The binder covered a mostly helical face of a DnaA ATPase domain-containing protein from an uncultured Veillonella species. That surface had a hydrophobic middle, bordered by arginines, a lysine and several acidic side chains. The binder, an 81-residue miniprotein, lay against it with its second and third helices.

Target sequence: MNTNKNTESTMVSKVALEDNMKDAVADVSSRLRELDYNPMILHGKADRTGQFLEQLKVYEADTIANWNIMEITGDILAKEYTDSVTYGHVADFMERFVKIDRLIVTNFDYVLEQADELEQRAIVRIITALRQNMRQIILTIEDDVLAYEANAIQDMIDLLNNATEVGIK

Starting binder: MPRLEDFDAELDELVDRYVEAYRAGANVDESFADFLEAFARYAEADEEDAEEQGESEAERIDRLFDIFFKHAFRLDAALRQ

Every structure and outcome here came from a computer prediction, with no laboratory measurement behind it. Each variant was built on the best design so far, the template, and compared with it. The replaced residues always belonged to the binder, and the partners they touched belonged to the target.

The first variant had asparagine in place of both Phe32 and Asp62, tyrosine in place of Asp66 and histidine in place of Phe68. Phe32 had rested on Glu95, Val98 and Lys99, and Phe68 on Ala91, Met94 and Glu95. Both aspartates had formed salt bridges with Arg125, and Asp62 also with Arg121. The variant ranked far worse, with no reliable placement on the target. Losing hydrophobic cover and charge pairing together was probably too much.

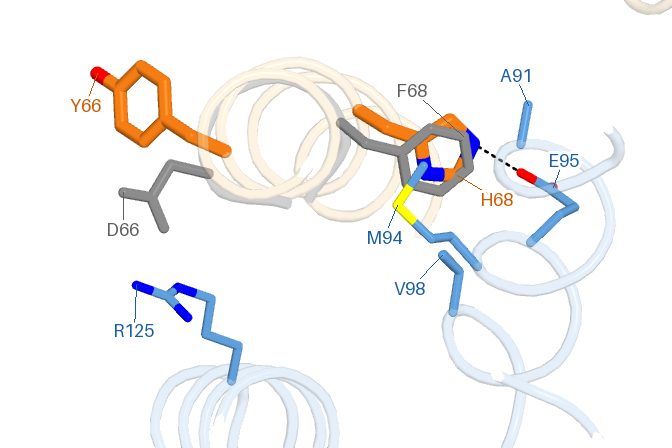
Histidine in place of Phe68 and tyrosine in place of Asp66 near target Met94, Glu95 and Arg125, with old side chains gray, new ones orange and target residues blue. These views use one predicted model apiece and draw its polar contacts as dashes; some don't hold up in repeat predictions, and the text doesn't count them.

Next came glutamine in place of Asp66, isoleucine in place of Phe69, threonine in place of Phe73 and glutamate in place of Asp76. Phe69 had covered Met94, Val98, Ile126 and Ala129, and Phe73 had covered Val98, Ala129, Leu130, Asn133 and Arg135. Asp66 had paired with Arg125, and Asp76 with Arg135. Binding was predicted to be greatly impaired, and no dependable pose emerged. Shrinking neighboring rings may have left the hydrophobic patch underfilled.

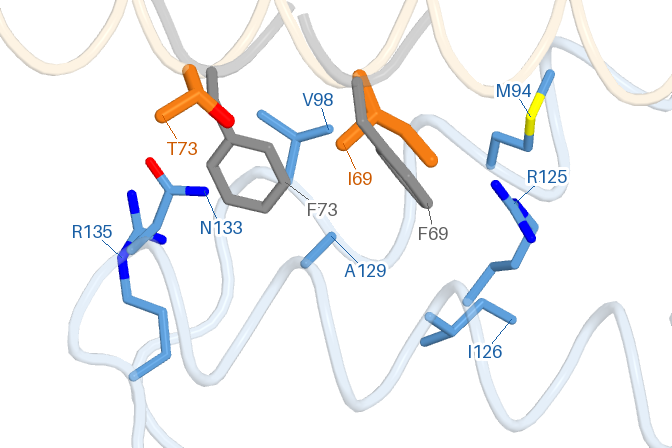
Isoleucine in place of Phe69 and threonine in place of Phe73, laid onto the template's pose near target Val98, Ile126 and Ala129.

Another variant put methionine in place of Leu36, lysine in place of Phe65, leucine in place of Phe68 and glutamate in place of Phe73. Leu36 had touched Ala91 and Glu95, while Phe65 had sat among Tyr81, Met94, Ala122, Arg125 and Ile126. Phe68 and Phe73 had covered Met94 and Val98, respectively. This was far inferior by the score, and its position was uncertain. Burying charges where rings had been was a likely cost.

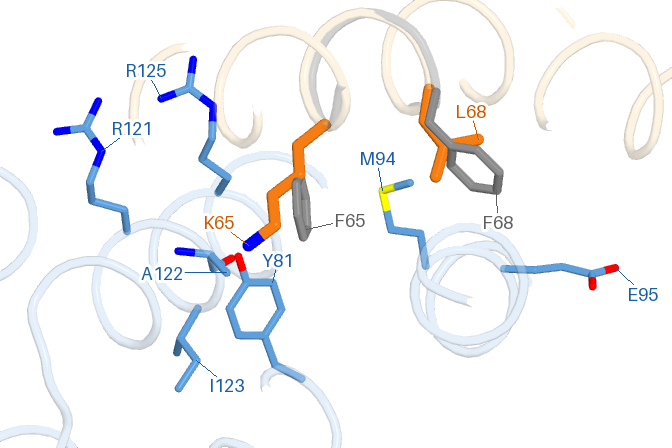
Lysine in place of Phe65 and leucine in place of Phe68, laid onto the template's pose near target Tyr81, Met94 and Arg125.

Glutamate in place of Asp62 lengthened the acid that paired with Arg121 and Arg125. The ranking hardly moved. Glu62 kept both salt bridges and lay against both arginines, whose flexible side chains could presumably accommodate either length.

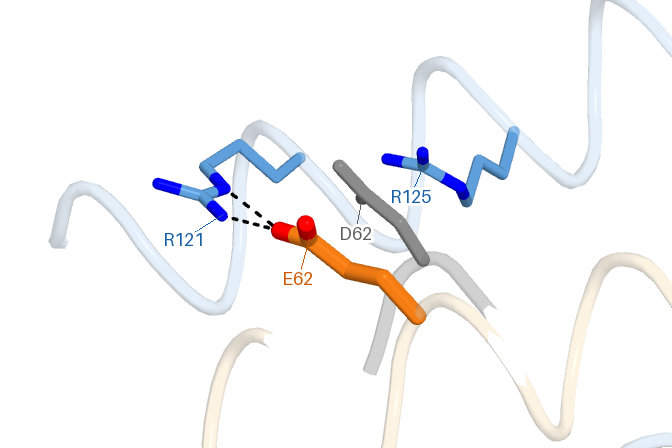
Glutamate in place of Asp62, beside target Arg121 and Arg125.

The following variant combined glutamine in place of Phe32, histidine in place of Leu36, tyrosine in place of Phe65 and leucine in place of Asp66. The first two positions had flanked Glu95, Phe65 had sat between Met94 and Ile126, and Asp66 had paired with Arg125. The result was about level by the score. Gln32 and Leu66 made no lasting contact, but His36 hydrogen-bonded to Glu95, and Tyr65 kept most of the old ring's partners. Phe32 and the Asp66 salt bridge thus seemed dispensable, at least in this combination.

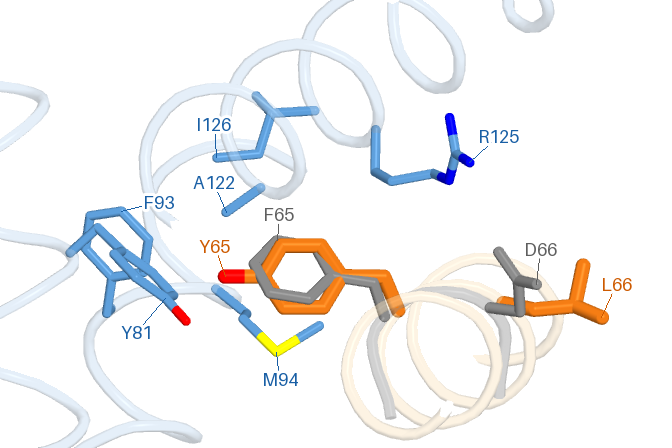
Tyrosine in place of Phe65 and leucine in place of Asp66, near target Met94, Arg125 and Ile126.

Glycine in place of Ala58 removed a methyl group that had leaned on Arg121. Predicted binding was essentially unchanged. Gly58 only grazed Leu118 and Arg121, suggesting that this peripheral contact mattered little.

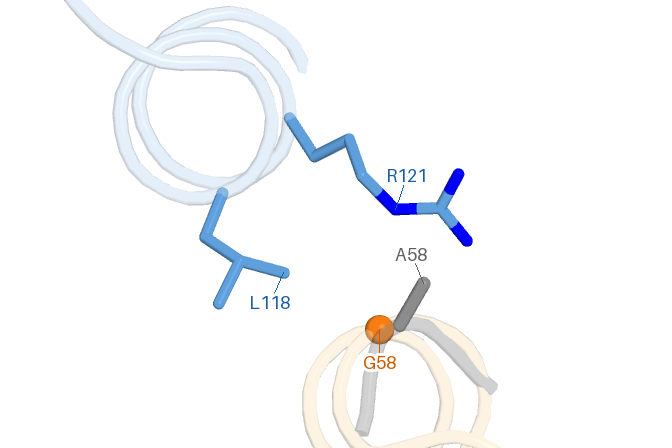
Glycine in place of Ala58, near target Leu118 and Arg121.

Aspartate in place of Glu57 shortened a side chain that had rested on Leu118. It ranked about the same. Asp57 still reached Leu118 and kept the charge, so there was little to distinguish them.

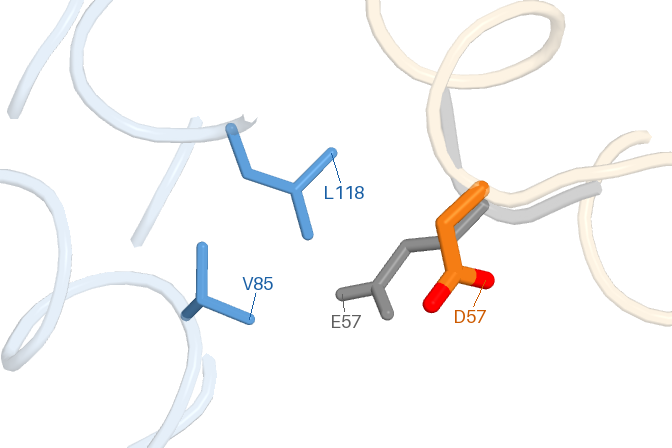
Aspartate in place of Glu57, near target Val85 and Leu118.

Leucine in place of Ile61 reshaped a residue that had only brushed Tyr81. This was predicted to improve binding, and the variant became the template. Leu61 settled against Val85, and the binder's Phe65 gained contact with Phe93. Leucine branches farther from the backbone and suits a helix better, and either property could have helped. Phe65 had also reached Phe93 in the Glu62 and Gly58 variants, so that contact alone was an unlikely explanation.

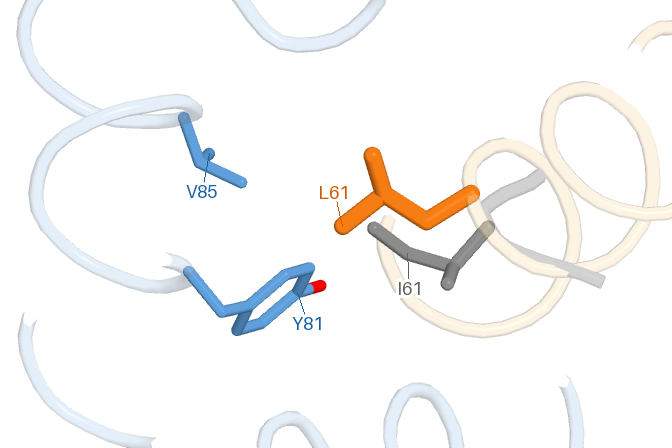
Leucine in place of Ile61, near target Tyr81 and Val85.

With Leu61 carried forward, arginine in place of Glu47 reversed a charge on the second helix that had no regular partner. The ranking stayed much as it was. Arg47 found no partner either, and was probably too distant to matter.

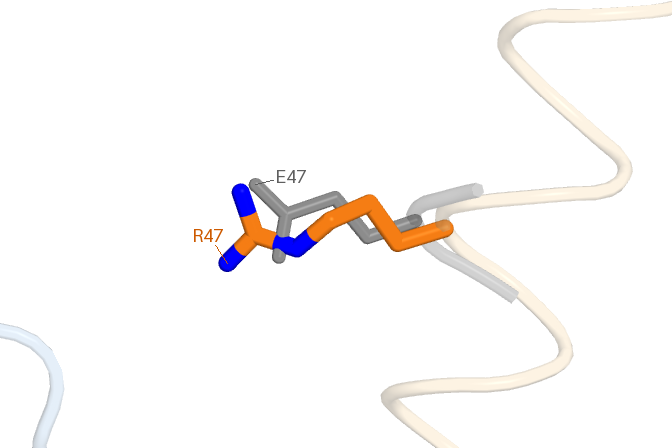
Arginine in place of Glu47, with no target residue close enough to draw.

Then came valine in place of Leu36, tyrosine in place of both Phe65 and Phe68, and alanine in place of Phe73. In this template Leu36 had only skimmed Ala91, Asp92 and Glu95, whereas the rings had covered the stretch from Tyr81 through Met94 to Leu130. The variant ranked far worse and could not be placed with confidence. Since Tyr65 had been tolerated earlier, a gap at 73 or a buried hydroxyl at 68 seemed more suspect.

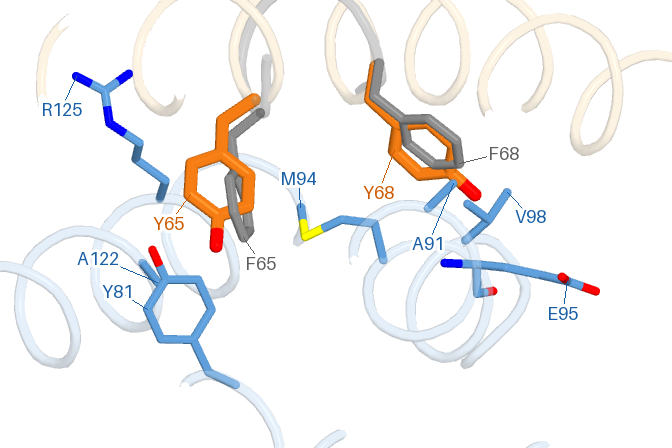
Tyrosine in place of Phe65 and Phe68, near target Tyr81, Ala91, Met94 and Glu95.

Valine in place of Leu36 was also tried with asparagine in place of Glu57, leucine in place of Phe68 and tyrosine in place of Asp76. Leu36 and Glu57 had made only glancing contacts, but Phe68 had covered Ala91, Met94 and Glu95, and Asp76 had touched Val98 and paired with Arg135. A large impairment of binding was predicted, again without a trustworthy pose. Losing the ring, the salt bridge or both could have been responsible.

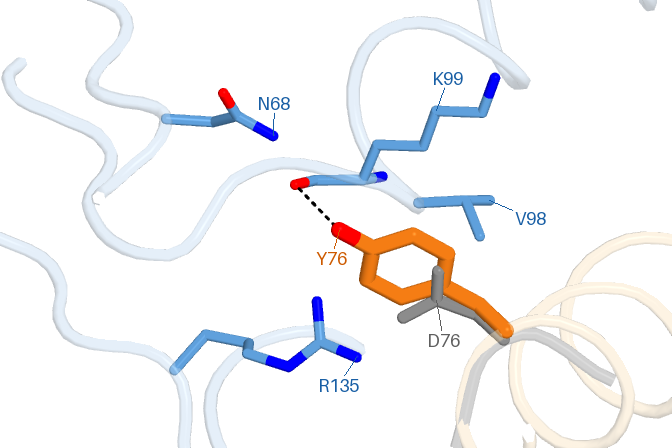
Tyrosine in place of Asp76, near target Val98, Lys99 and Arg135.

Leucine in place of Phe69 exchanged the ring that had covered Met94, Val98, Ile126 and Ala129 for a smaller aliphatic group. By the score, it was inferior. Leu69 touched only Arg125 and Ala129. Hydrophobicity alone apparently did not suffice, as the side chain also had to reach across the patch.

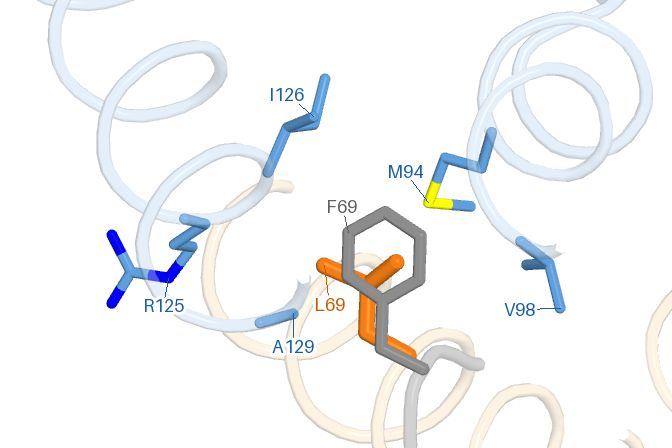
Leucine in place of Phe69, among target Met94, Val98, Arg125, Ile126 and Ala129.

A further variant had aspartate in place of Phe32, tyrosine in place of Asp62, isoleucine in place of Leu64 and leucine in place of Phe65. Phe32 had lain on Val98 and Lys99, Asp62 had paired with Arg121 and Arg125, Leu64 had grazed Met94, and Phe65 had filled the space beside Tyr81, Phe93 and Ile126. It ranked worse. Asp32 paired with Lys99 but sat close to the like-charged Glu95, and Tyr62 lay on the arginines without salt bridges. Ile64 lost touch with the target, and Leu65 no longer reached Tyr81, Phe93 or Ile126. Any of these could have contributed.

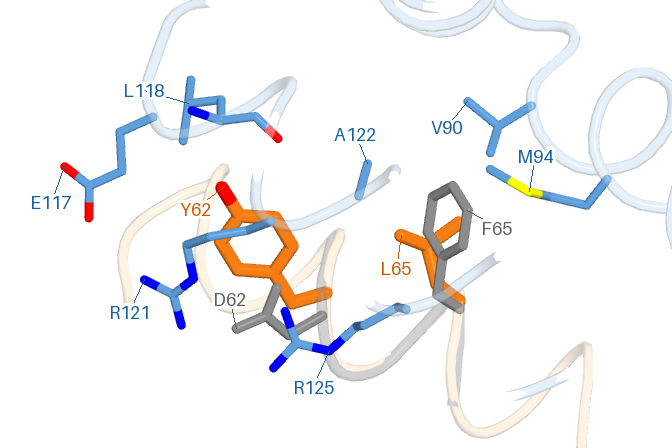
Leucine in place of Phe65 and tyrosine in place of Asp62, near target Met94, Arg121, Ala122 and Arg125.

Isoleucine in place of Phe69, this time alone, again removed the ring spanning Met94, Val98, Ile126 and Ala129. The variant was far inferior by the score. Ile69 kept only Ala129, and the binder's Phe65 lost Phe93. Branching next to the backbone probably made isoleucine an even poorer fit than leucine. This replacement might have been enough to explain the earlier variant that contained it.

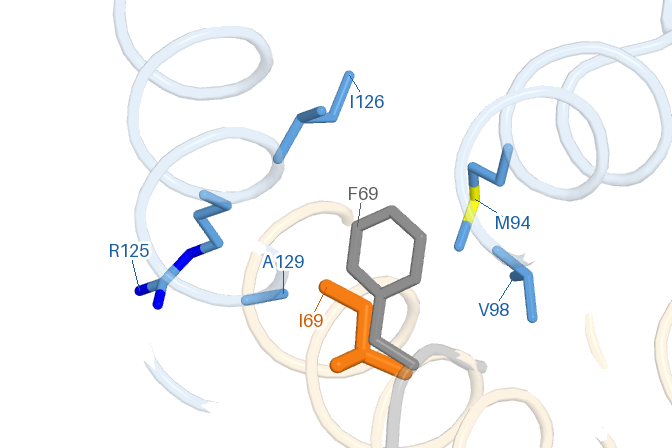
Isoleucine in place of Phe69, among target Met94, Val98, Ile126 and Ala129.

The next combination was lysine in place of Leu36, methionine in place of Phe39, glycine in place of Asp62 and leucine in place of Phe73. Leu36 had skimmed Glu95, Phe39 had rested on Ala91 and Met94, Asp62 had paired with Arg121 and Arg125, and Phe73 had stretched from Val98 to Arg135. It ranked far worse. Lys36 formed a salt bridge with Glu95, but Met39 made no lasting contact, Gly62 gave up the arginine pairing, and Leu73 missed Leu130 and Arg135. The losses seemingly outweighed the gain.

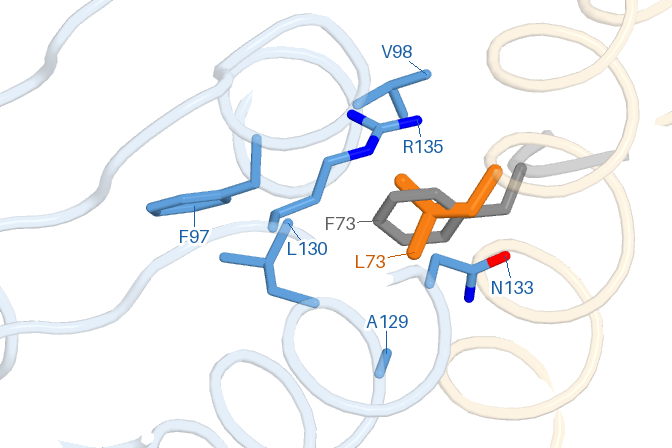
Leucine in place of Phe73, near target Val98, Ala129, Leu130, Asn133 and Arg135.

Lysine in place of Leu36 appeared again, now with alanine in place of Glu44, threonine in place of Ser56 and asparagine in place of Glu59. Leu36 had brushed Ala91, Asp92 and Glu95, and the others had no regular partners. The variant was superior by the score, and all four replacements entered the template. Lys36 lay along Ala91 and Glu95 and formed salt bridges with Asp92 and Glu95. Asn59 hydrogen-bonded to Arg121, while Ala44 and Thr56 stayed clear of the target. A positive charge beside the acidic pair, with the rings intact, was a plausible explanation, though no replacement was tested alone.

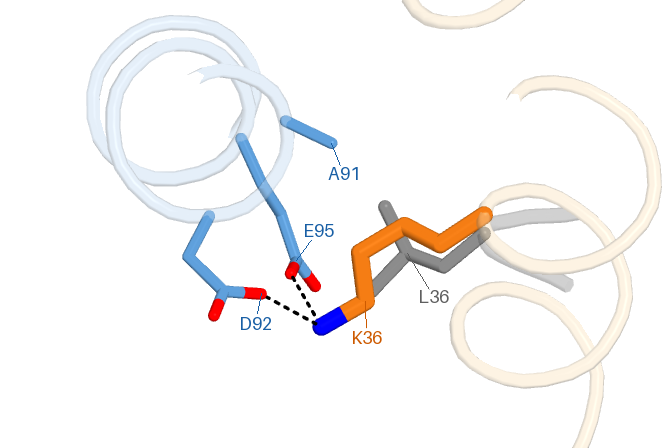
Lysine in place of Leu36, beside target Ala91, Asp92 and Glu95.

That template received arginine in place of Glu57, leucine in place of Asn59, glutamate in place of Asp66 and valine in place of Phe73. Glu57 had grazed Val85 and Leu118, Asn59 had bonded to Arg121, Asp66 had paired with Arg125, and Phe73 had spanned Val98 to Arg135. The prediction was for greatly impaired binding. Glu66 kept the salt bridge and Arg57 remained marginal, but Leu59 lost the hydrogen bond, Val73 missed Val98 and Arg135, and the binder's Leu61 left Val85. The smaller residue at 73 was a likely contributor.

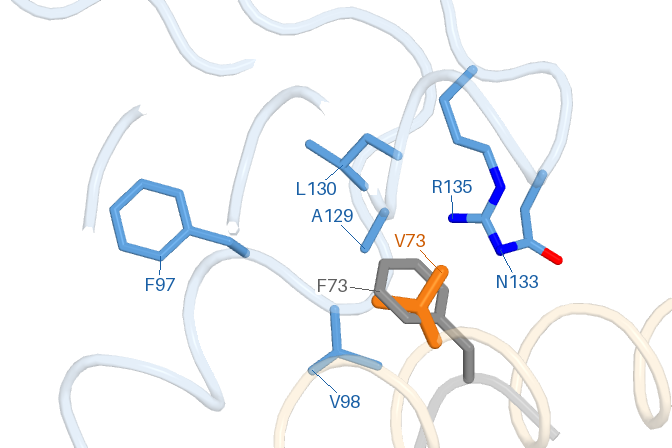
Valine in place of Phe73, near target Val98, Ala129, Leu130, Asn133 and Arg135.

Leucine in place of Ala58 enlarged the residue leaning on Arg121. The variant ranked level with the template and was not kept. Leu58 touched Glu117, Leu118 and Arg121, but the binder's Asn59 lost its hydrogen bond and Leu61 traded Val85 for Leu118 and Arg121. The gains and losses may have cancelled.

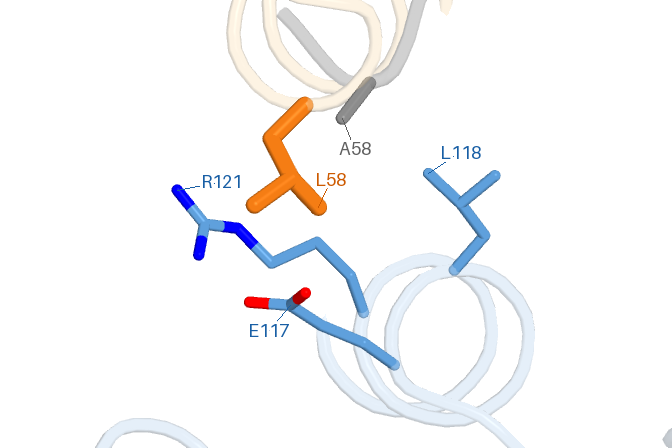
Leucine in place of Ala58, near target Glu117, Leu118 and Arg121.

The best design overall therefore carried Lys36, Ala44, Thr56, Asn59 and Leu61. It ranked better than the starting binder, and its interface was predicted with confidence.

Final binder: MPRLEDFDAELDELVDRYVEAYRAGANVDESFADFKEAFARYAAADEEDAEEQGETEANRLDRLFDIFFKHAFRLDAALRQ

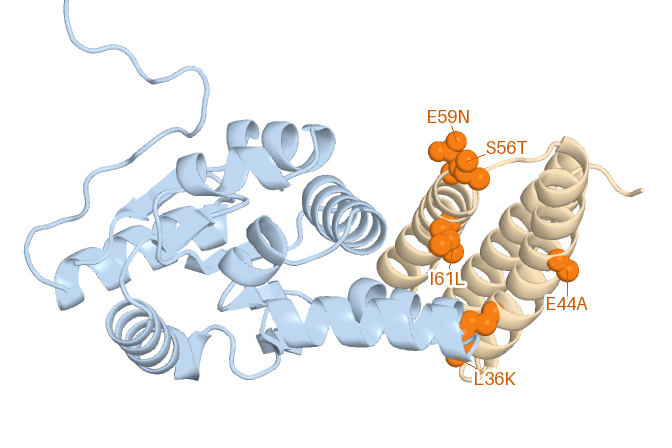
The whole final complex, with the target pale blue, the binder pale orange and side chains that differ from the start as orange spheres.

The predictions favored a binder that covered the target's Met94, Val98, Ile126 and Ala129 with large aromatic side chains. The evidence was clearest for the binder's Phe69, where leucine or isoleucine alone was predicted to impair binding. Every variant that replaced Phe68 or Phe73 ranked far worse, though always with other changes present. Position 65 seemed to need a ring, with tyrosine tolerated in one combination, and Phe39 added cover on the target's Ala91 and Met94.

Around that core, the predictions favored leucine at binder position 61 against the target's Val85, and an acid of either length at 62 facing Arg121 and Arg125. With less certainty, they supported lysine at 36 facing Asp92 and Glu95, asparagine at 59 near Arg121, and aspartate at 76 facing Arg135. Binder positions 47, 57 and 58 were indifferent to the single replacements tried. The changes to avoid were smaller or charged side chains in place of the central rings, and probably the loss of the negative charge at 62.